Nanobody design against a TetR family regulator

A lysine on one of the target's helices stands out at this site, a long, positively charged side chain beside a patch of leucines, prolines and small residues. The target is a TetR family transcriptional regulator from Sediminispirochaeta, possibly one domain of it, and the binder is a nanobody. Every structure here, and every gain, loss or neutral effect, is a computational estimate rather than a measurement.

Target sequence: MSSRPLISACALKLFAERGYDAVGVQEIVDAAGITKPSLYHHFGSKKGLLEQLIAPLFQEVNEALARAASYHHDLPRNLDQAAACFFSFAEKQPLFSRLMLSMIHAPLKSEARLVVQPWLEEQYHTFENLFRLASGDHGNMKGRSKPFAATFLGMLHTYVSLFLDGNTDFDERVRHEAVRQFSYGIYS

Starting nanobody: QVQLVESGGGSVQAGGSLRLSCAASGVTKYILLLGWFRQAPGKQREFVAAIWRFIPRTYYADSVKGRFTITRDNAKNTMYLQMDSLKPEDTAVYYCNALDLRFGSPITEYWGQGTQVTVSS

Predicted starting complex, target first:
Amino acid sequence: MSSRPLISACALKLFAERGYDAVGVQEIVDAAGITKPSLYHHFGSKKGLLEQLIAPLFQEVNEALARAASYHHDLPRNLDQAAACFFSFAEKQPLFSRLMLSMIHAPLKSEARLVVQPWLEEQYHTFENLFRLASGDHGNMKGRSKPFAATFLGMLHTYVSLFLDGNTDFDERVRHEAVRQFSYGIYS
Amino acid sequence: QVQLVESGGGSVQAGGSLRLSCAASGVTKYILLLGWFRQAPGKQREFVAAIWRFIPRTYYADSVKGRFTITRDNAKNTMYLQMDSLKPEDTAVYYCNALDLRFGSPITEYWGQGTQVTVSS
Repeated sequence: MSSRPLISACALKLFAERGYDAVGVQEIVDAAGITKPSLYHHFGSKKGLLEQLIAPLFQEVNEALARAASYHHDLPRNLDQAAACFFSFAEKQPLFSRLMLSMIHAPLKSEARLVVQPWLEEQYHTFENLFRLASGDHGNMKGRSKPFAATFLGMLHTYVSLFLDGNTDFDERVRHEAVRQFSYGIYS
Repeated sequence: QVQLVESGGGSVQAGGSLRLSCAASGVTKYILLLGWFRQAPGKQREFVAAIWRFIPRTYYADSVKGRFTITRDNAKNTMYLQMDSLKPEDTAVYYCNALDLRFGSPITEYWGQGTQVTVSS
């Protein structure tokens, strides 16, 4: 009896440890104790397995970011809450967070990059929209939403990388300092 | 050390309900997938349900879909299986299972000792 949850767990671990392109279907089925026909029955392909694996994970984090970035005339609160939810997700999902970072940095036309791209664009647009709305209250920010979004998202990804490498913990002090450093650049 | 302890088993008439619990101790942040399996006398152990610990994604065997519901309470490190509309065919020893998905190590499985569920006609 094959199990979709076991296949998903083995694939997540292998993809996170070695990168998506380096992992063959035979390695996944061997780790899960099943056959290639069984994997193809459940997922259609290695790409289908990746898509089905990451979709609920990205849906959860991106929905949390969208809620945190809902603008009600308090940009500092939005930035703090967005960082808090993103870091909390990385603490709870370290394998997925490693896989996400590897896919974001994969070669531009690779299968991993094409699969992750819509999810990354959703994150970017969430913050772009936040800064665009905030520019209505902070005139000095007008016309700068795209670089602000790129820089803020890049900061979040960088801190997740530091955490995964054991170079930081995500306590309240680390989060507040990261957001504070970013904020000096946008309020000036 | 990770330890899993099932409870809530018992006897019930067909059509009835039971709620199984699996209390976990020694759980690390790398325990990411939780599940229920069952084994009837003379049969192989079979998958029943699974849940990811930190995302809302569940899996069910076809034979229990719509009747069983898996949930978890991460604050208590406890997983639950609500079993409704029970049938005699659901009679088995039910085992909870947890997978350790630590980066850089082989997948480790942990199993409970099992709890008997008996459904009489």

Both chains are numbered sequentially, with no antibody scheme. At the start, the nanobody's CDR3 loop lies along target Ala9, Lys13 and Glu17, its CDR2 reaches Pro56, Glu60 and Lys92, and its framework helps cover Pro5. Each design is made from, and compared with, the baseline, the best design up to that point.

The first replacement, R102E in CDR3, is predicted to be beneficial. Arginine and glutamate both hydrogen-bond to target Lys13 through their backbone, so this contact does not explain the gain. Elsewhere, binder Tyr30 and Leu101 pick up target Leu95, and Leu101 also meets Lys13. This design becomes the baseline.

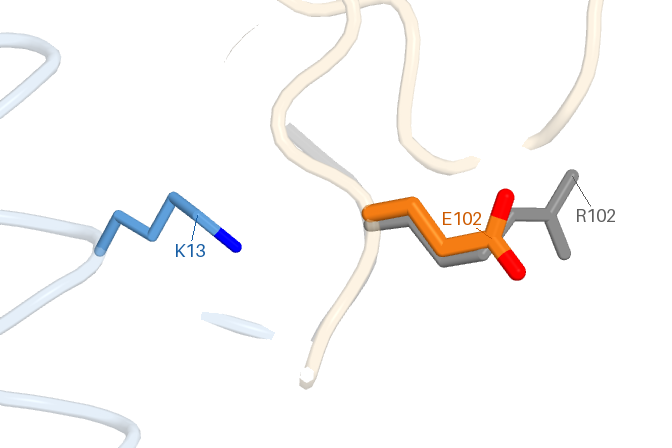
R102E beside target Lys13, with the old side chain in gray, the new one in orange and the target in blue. The close-ups each come from a single predicted structure, whose polar contacts are dashed; only those that persist from model to model count as bonds in the text.

R57H/F103E is favored by the calculation. In CDR2, Arg57 hydrogen-bonds to the backbone of target Gln52 but sits near the like charge of Arg4. Histidine gives up both and stays against target Pro56. In CDR3, Glu103 keeps the phenylalanine's contacts with target Glu17, Leu95 and Arg98 and adds a salt bridge to Arg98. Better charge matching is a plausible cause, though the credit cannot be divided. Both replacements are carried forward.

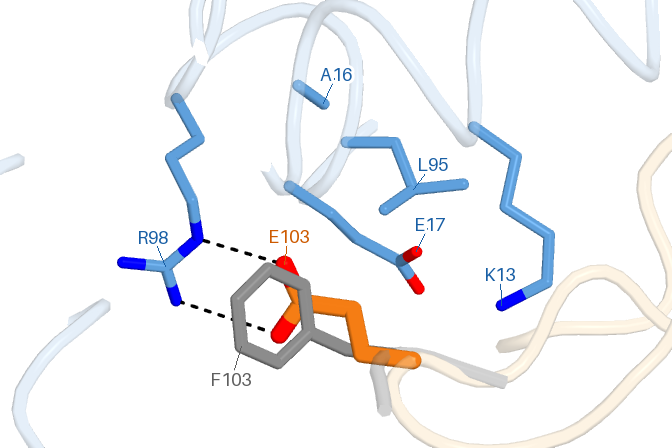
F103E near target Glu17, Leu95 and Arg98.

The reversal E102R is predicted to be neutral. The backbone bond to target Lys13 again holds with either residue. In this background the charge at 102 seems to matter little, which cautions against reading the earlier gain as simple attraction to the lysine. The baseline keeps Glu102.

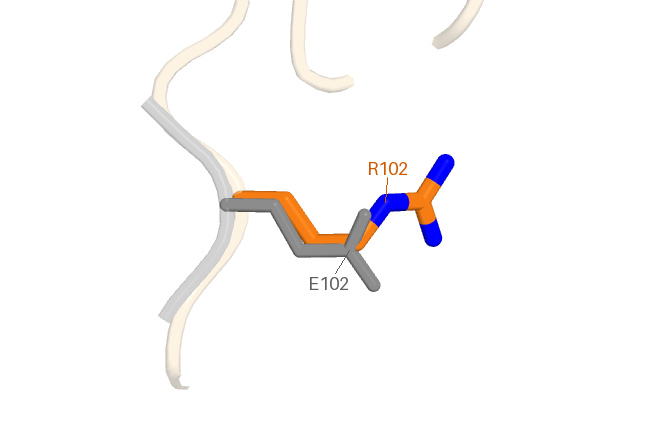
E102R, with no target residue near enough to be drawn.

L33F/I107R is predicted to destabilize the complex. Phe33 in CDR1 keeps the leucine's contact with target Pro5 and adds Ala9. In CDR3, Ile107 rests against target Ala9, Cys10 and Lys13, whereas arginine leaves them for a hydrogen bond to the backbone of target Ala31. Losing that nonpolar contact may be the cost, but the phenylalanine could contribute. Neither is kept.

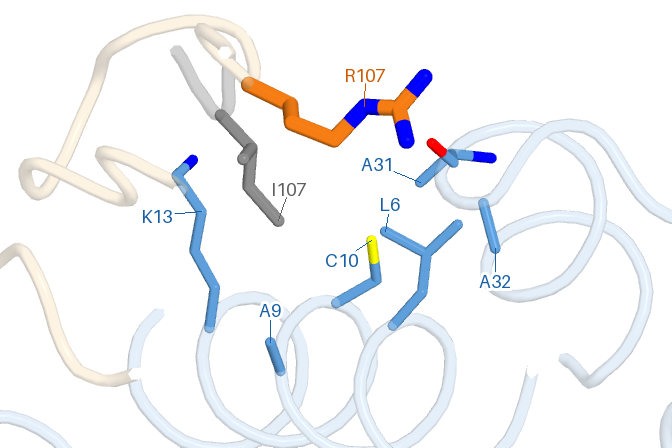
I107R among target Ala9, Cys10, Lys13 and Ala31.

S105L in CDR3 is predicted to be tolerated, with no real change. Serine and leucine make the same backbone hydrogen bond to target Lys13, and the larger side chain finds no new partner. Ser105 stays.

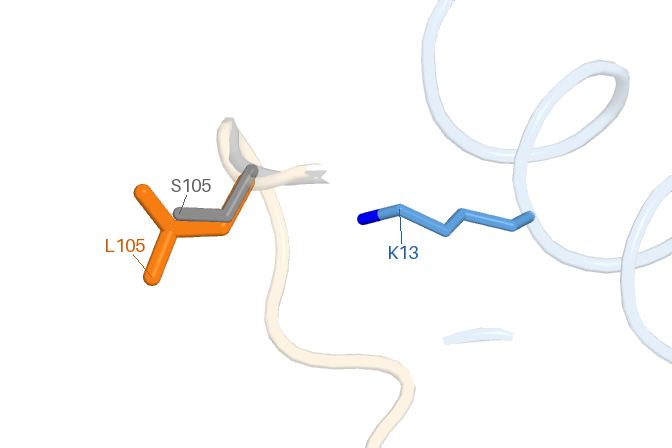
S105L beside target Lys13.

The calculation strongly disfavors F54E/L99Q. At 54 in CDR2, glutamate touches target Lys92 as phenylalanine does, without forming a salt bridge. At 99 in CDR3, leucine and glutamine both just graze target Leu6 and Ala9. The nearly unchanged contacts do not explain so large a loss. Both replacements put polar groups where nonpolar ones were, so either could be responsible, and both are dropped.

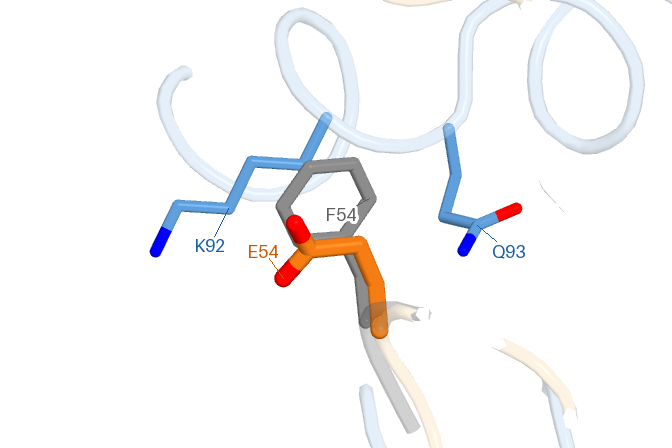
F54E near target Lys92 and Gln93.

I31N/H57V is predicted to stabilize the complex. In CDR1, Ile31 has no steady partner, while asparagine lies against target Pro94 and Leu95. Val57 keeps target Pro56 and adds Leu57 and Glu60. The nanobody also shifts, bringing its Leu33 and framework Phe37 onto target Leu6, while its Ala50 leaves Pro5. The gain may come from this new seating as much as from either side chain. The pair enters the baseline.

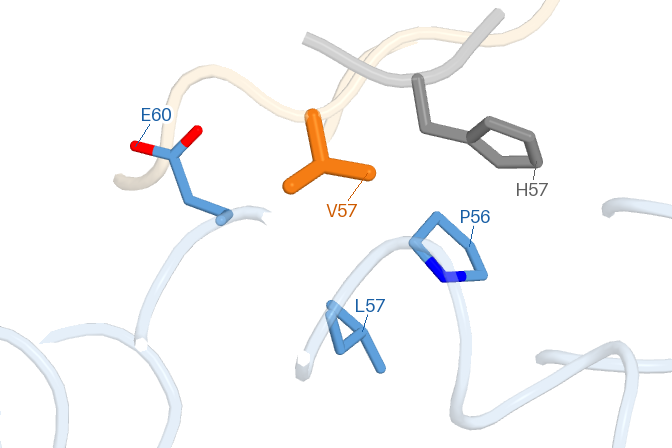
H57V beside target Pro56, Leu57 and Glu60.

With L101V in CDR3, predicted binding is about the same. Valine preserves the leucine's contacts with target Ala9 and Lys13 and also touches Leu95. A smaller aliphatic side chain apparently serves equally well, and the baseline retains Leu101.

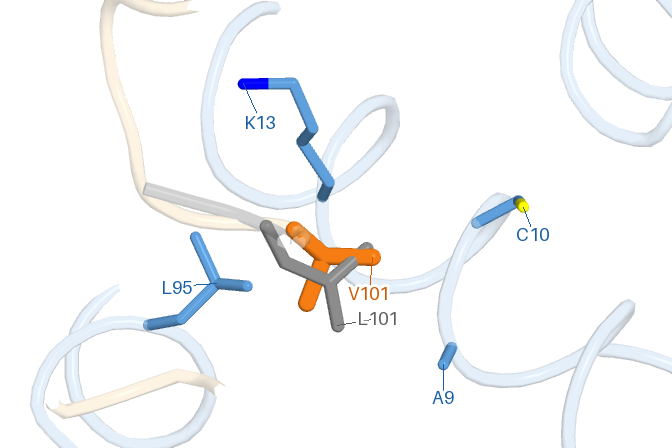
L101V among target Ala9, Cys10, Lys13 and Leu95.

The CDR2 pair P56H/Y59M is predicted to be highly damaging. The binder's Pro56 sits against target Glu60, which histidine only brushes. Tyr59 spans target Pro5 and Pro56, but methionine reaches only Pro5. Binder Leu33 also loses target Leu6, and Trp52 loses Ala9. Aromatic rings stack well on prolines, so the tyrosine may be missed, although its effect is not isolated. The design is set aside.

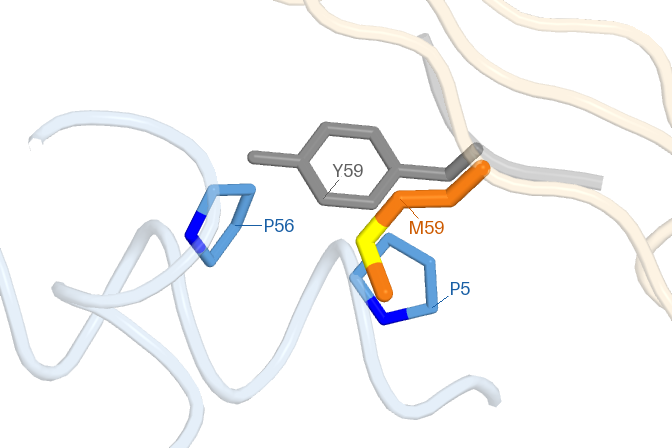
Y59M near target Pro5 and Pro56.

A nanobody carrying P56F alone is predicted to bind more weakly. Like histidine, phenylalanine makes only glancing contact with target Glu60. Proline may fit better because it is compact and restrains the loop's backbone, and it remains in the baseline.

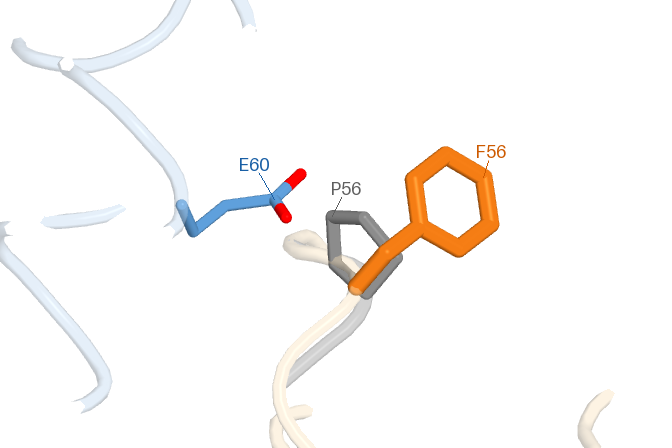
P56F beside target Glu60.

Y30F/S105M comes out neutral in the calculation. Tyr30 in CDR1 leans on target Pro94, while phenylalanine only skims Glu91, Lys92 and Pro94. Met105 keeps the backbone bond to target Lys13, as leucine did. Neither the tyrosine hydroxyl nor the serine side chain looks essential, but the baseline is unchanged.

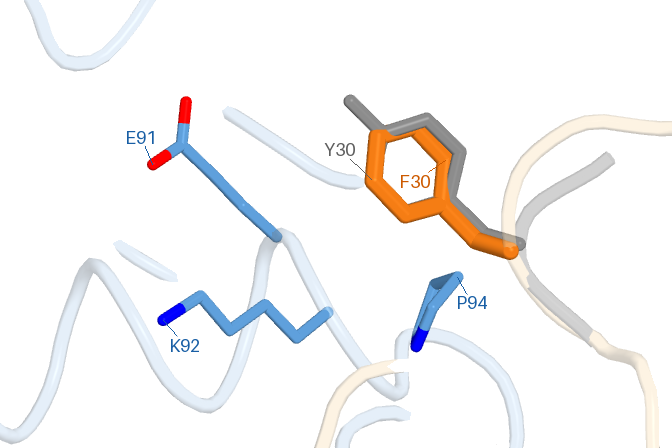
Y30F near target Glu91, Lys92 and Pro94.

L99K is predicted to be severely deleterious. In the current pose, Leu99 contacts target Met1 and Leu6. Lysine keeps only Leu6, and binder Trp52 loses target Ala9. Placing a charge against this nonpolar patch probably costs favorable contacts with water and offers nothing in return. A dislike of polarity here would also fit the earlier design containing Gln99. Leu99 is retained.

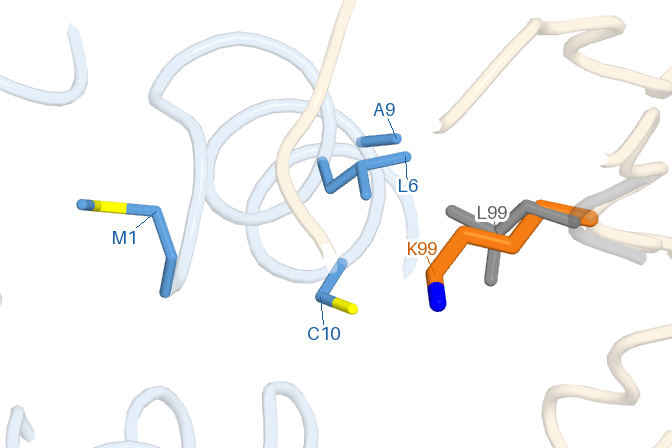
L99K among target Met1, Leu6, Ala9 and Cys10.

For L101N, the prediction is much weaker binding. Asparagine gives up the leucine's contacts with target Ala9 and Lys13 and touches only Leu95. The nanobody moves, and its Asn31 leaves target Pro94 and Leu95 while its Leu33 leaves Leu6. Since valine is tolerated and asparagine is close to leucine in size, polarity is the likelier problem. The replacement is discarded.

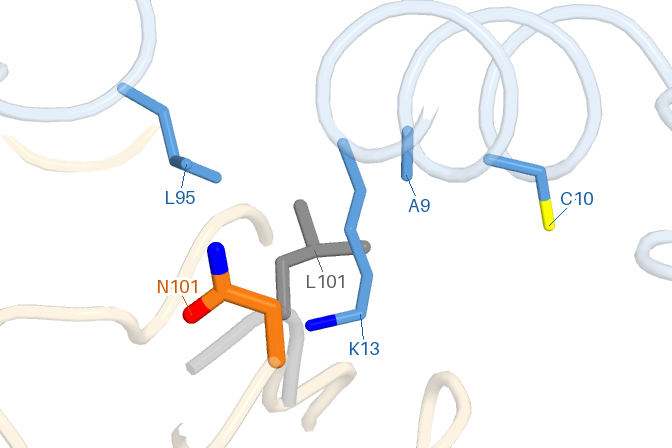
L101N among target Ala9, Cys10, Lys13 and Leu95.

N31T/S105G is disfavored by the calculation. Threonine has no lasting contact, whereas Asn31 meets target Pro94 and Leu95. Gly105 still makes the backbone bond to target Lys13. The pose shifts, taking binder Leu33 and Phe37 off target Leu6. Position 105 has accepted other residues, so suspicion falls on 31, though glycine could also loosen the loop. The baseline stands.

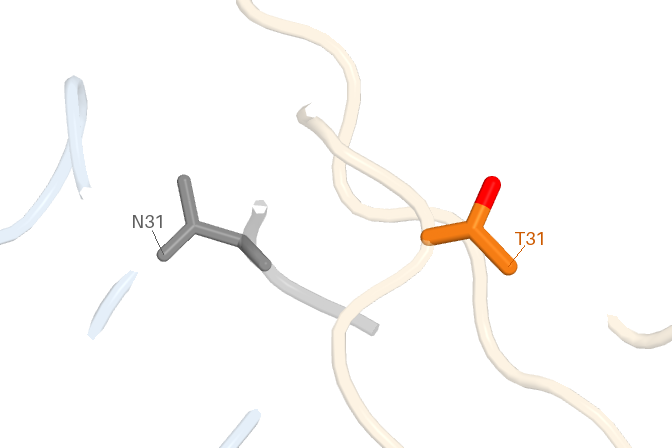
N31T, with the old binder laid onto the new pose and no target residue near enough to be drawn.

N31I/I55V is predicted to be deleterious. Isoleucine at 31 again lacks a steady partner. In CDR2, Ile55 touches target Phe89, Lys92 and Gln93, while valine meets Leu57 and Glu60 instead. The nanobody shifts and loses the same Leu6 contacts. Both designs that remove Asn31 share this pattern, suggesting that it helps hold the pose, although neither changes it alone. This pair is not adopted.

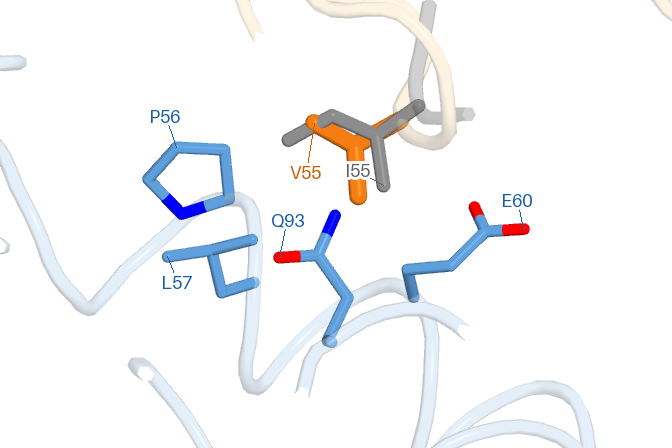
I55V near target Pro56, Leu57, Glu60 and Gln93, with the old binder laid onto the new pose.

The best design overall is therefore the baseline reached with I31N/H57V, which differs from the start by I31N/R57V/R102E/F103E. The calculation favors it over the starting nanobody by a wide margin and models its interface with confidence.

Final nanobody: QVQLVESGGGSVQAGGSLRLSCAASGVTKYNLLLGWFRQAPGKQREFVAAIWRFIPVTYYADSVKGRFTITRDNAKNTMYLQMDSLKPEDTAVYYCNALDLEEGSPITEYWGQGTQVTVSS

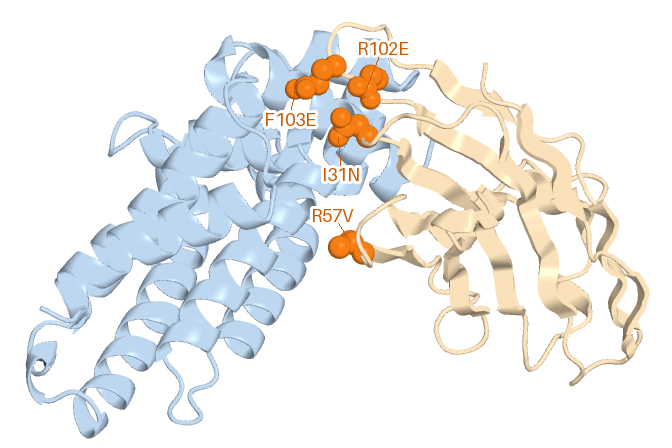
The final complex, with the target in pale blue, the binder in pale orange and the side chains that differ from the start as orange spheres.

The predictions favor, above all, nonpolar cover for the target's N-terminal stretch. The clearest cases are binder Leu99 against target Met1 and Leu6, and leucine or valine at 101 against Ala9 and Lys13. Binder Leu33, Phe37, Phe47, Trp52 and Ile107 complete this surface. In CDR2, the calculation prefers proline at 56 beside target Glu60. On the evidence of paired replacements, it also favors valine at 57 and tyrosine at 59 around target Pro56, asparagine at 31 against Pro94 and Leu95, and glutamate at 103 facing Arg98.

Target Lys13 and Glu17 take hydrogen bonds from the backbone of binder residues 102, 104 and 105, and the side chains at 102 and 105 appear fairly free to vary. The predictions argue against polar or charged side chains at 99 and 101, a bulky ring at 56 and, less certainly, arginine at 57 or 107.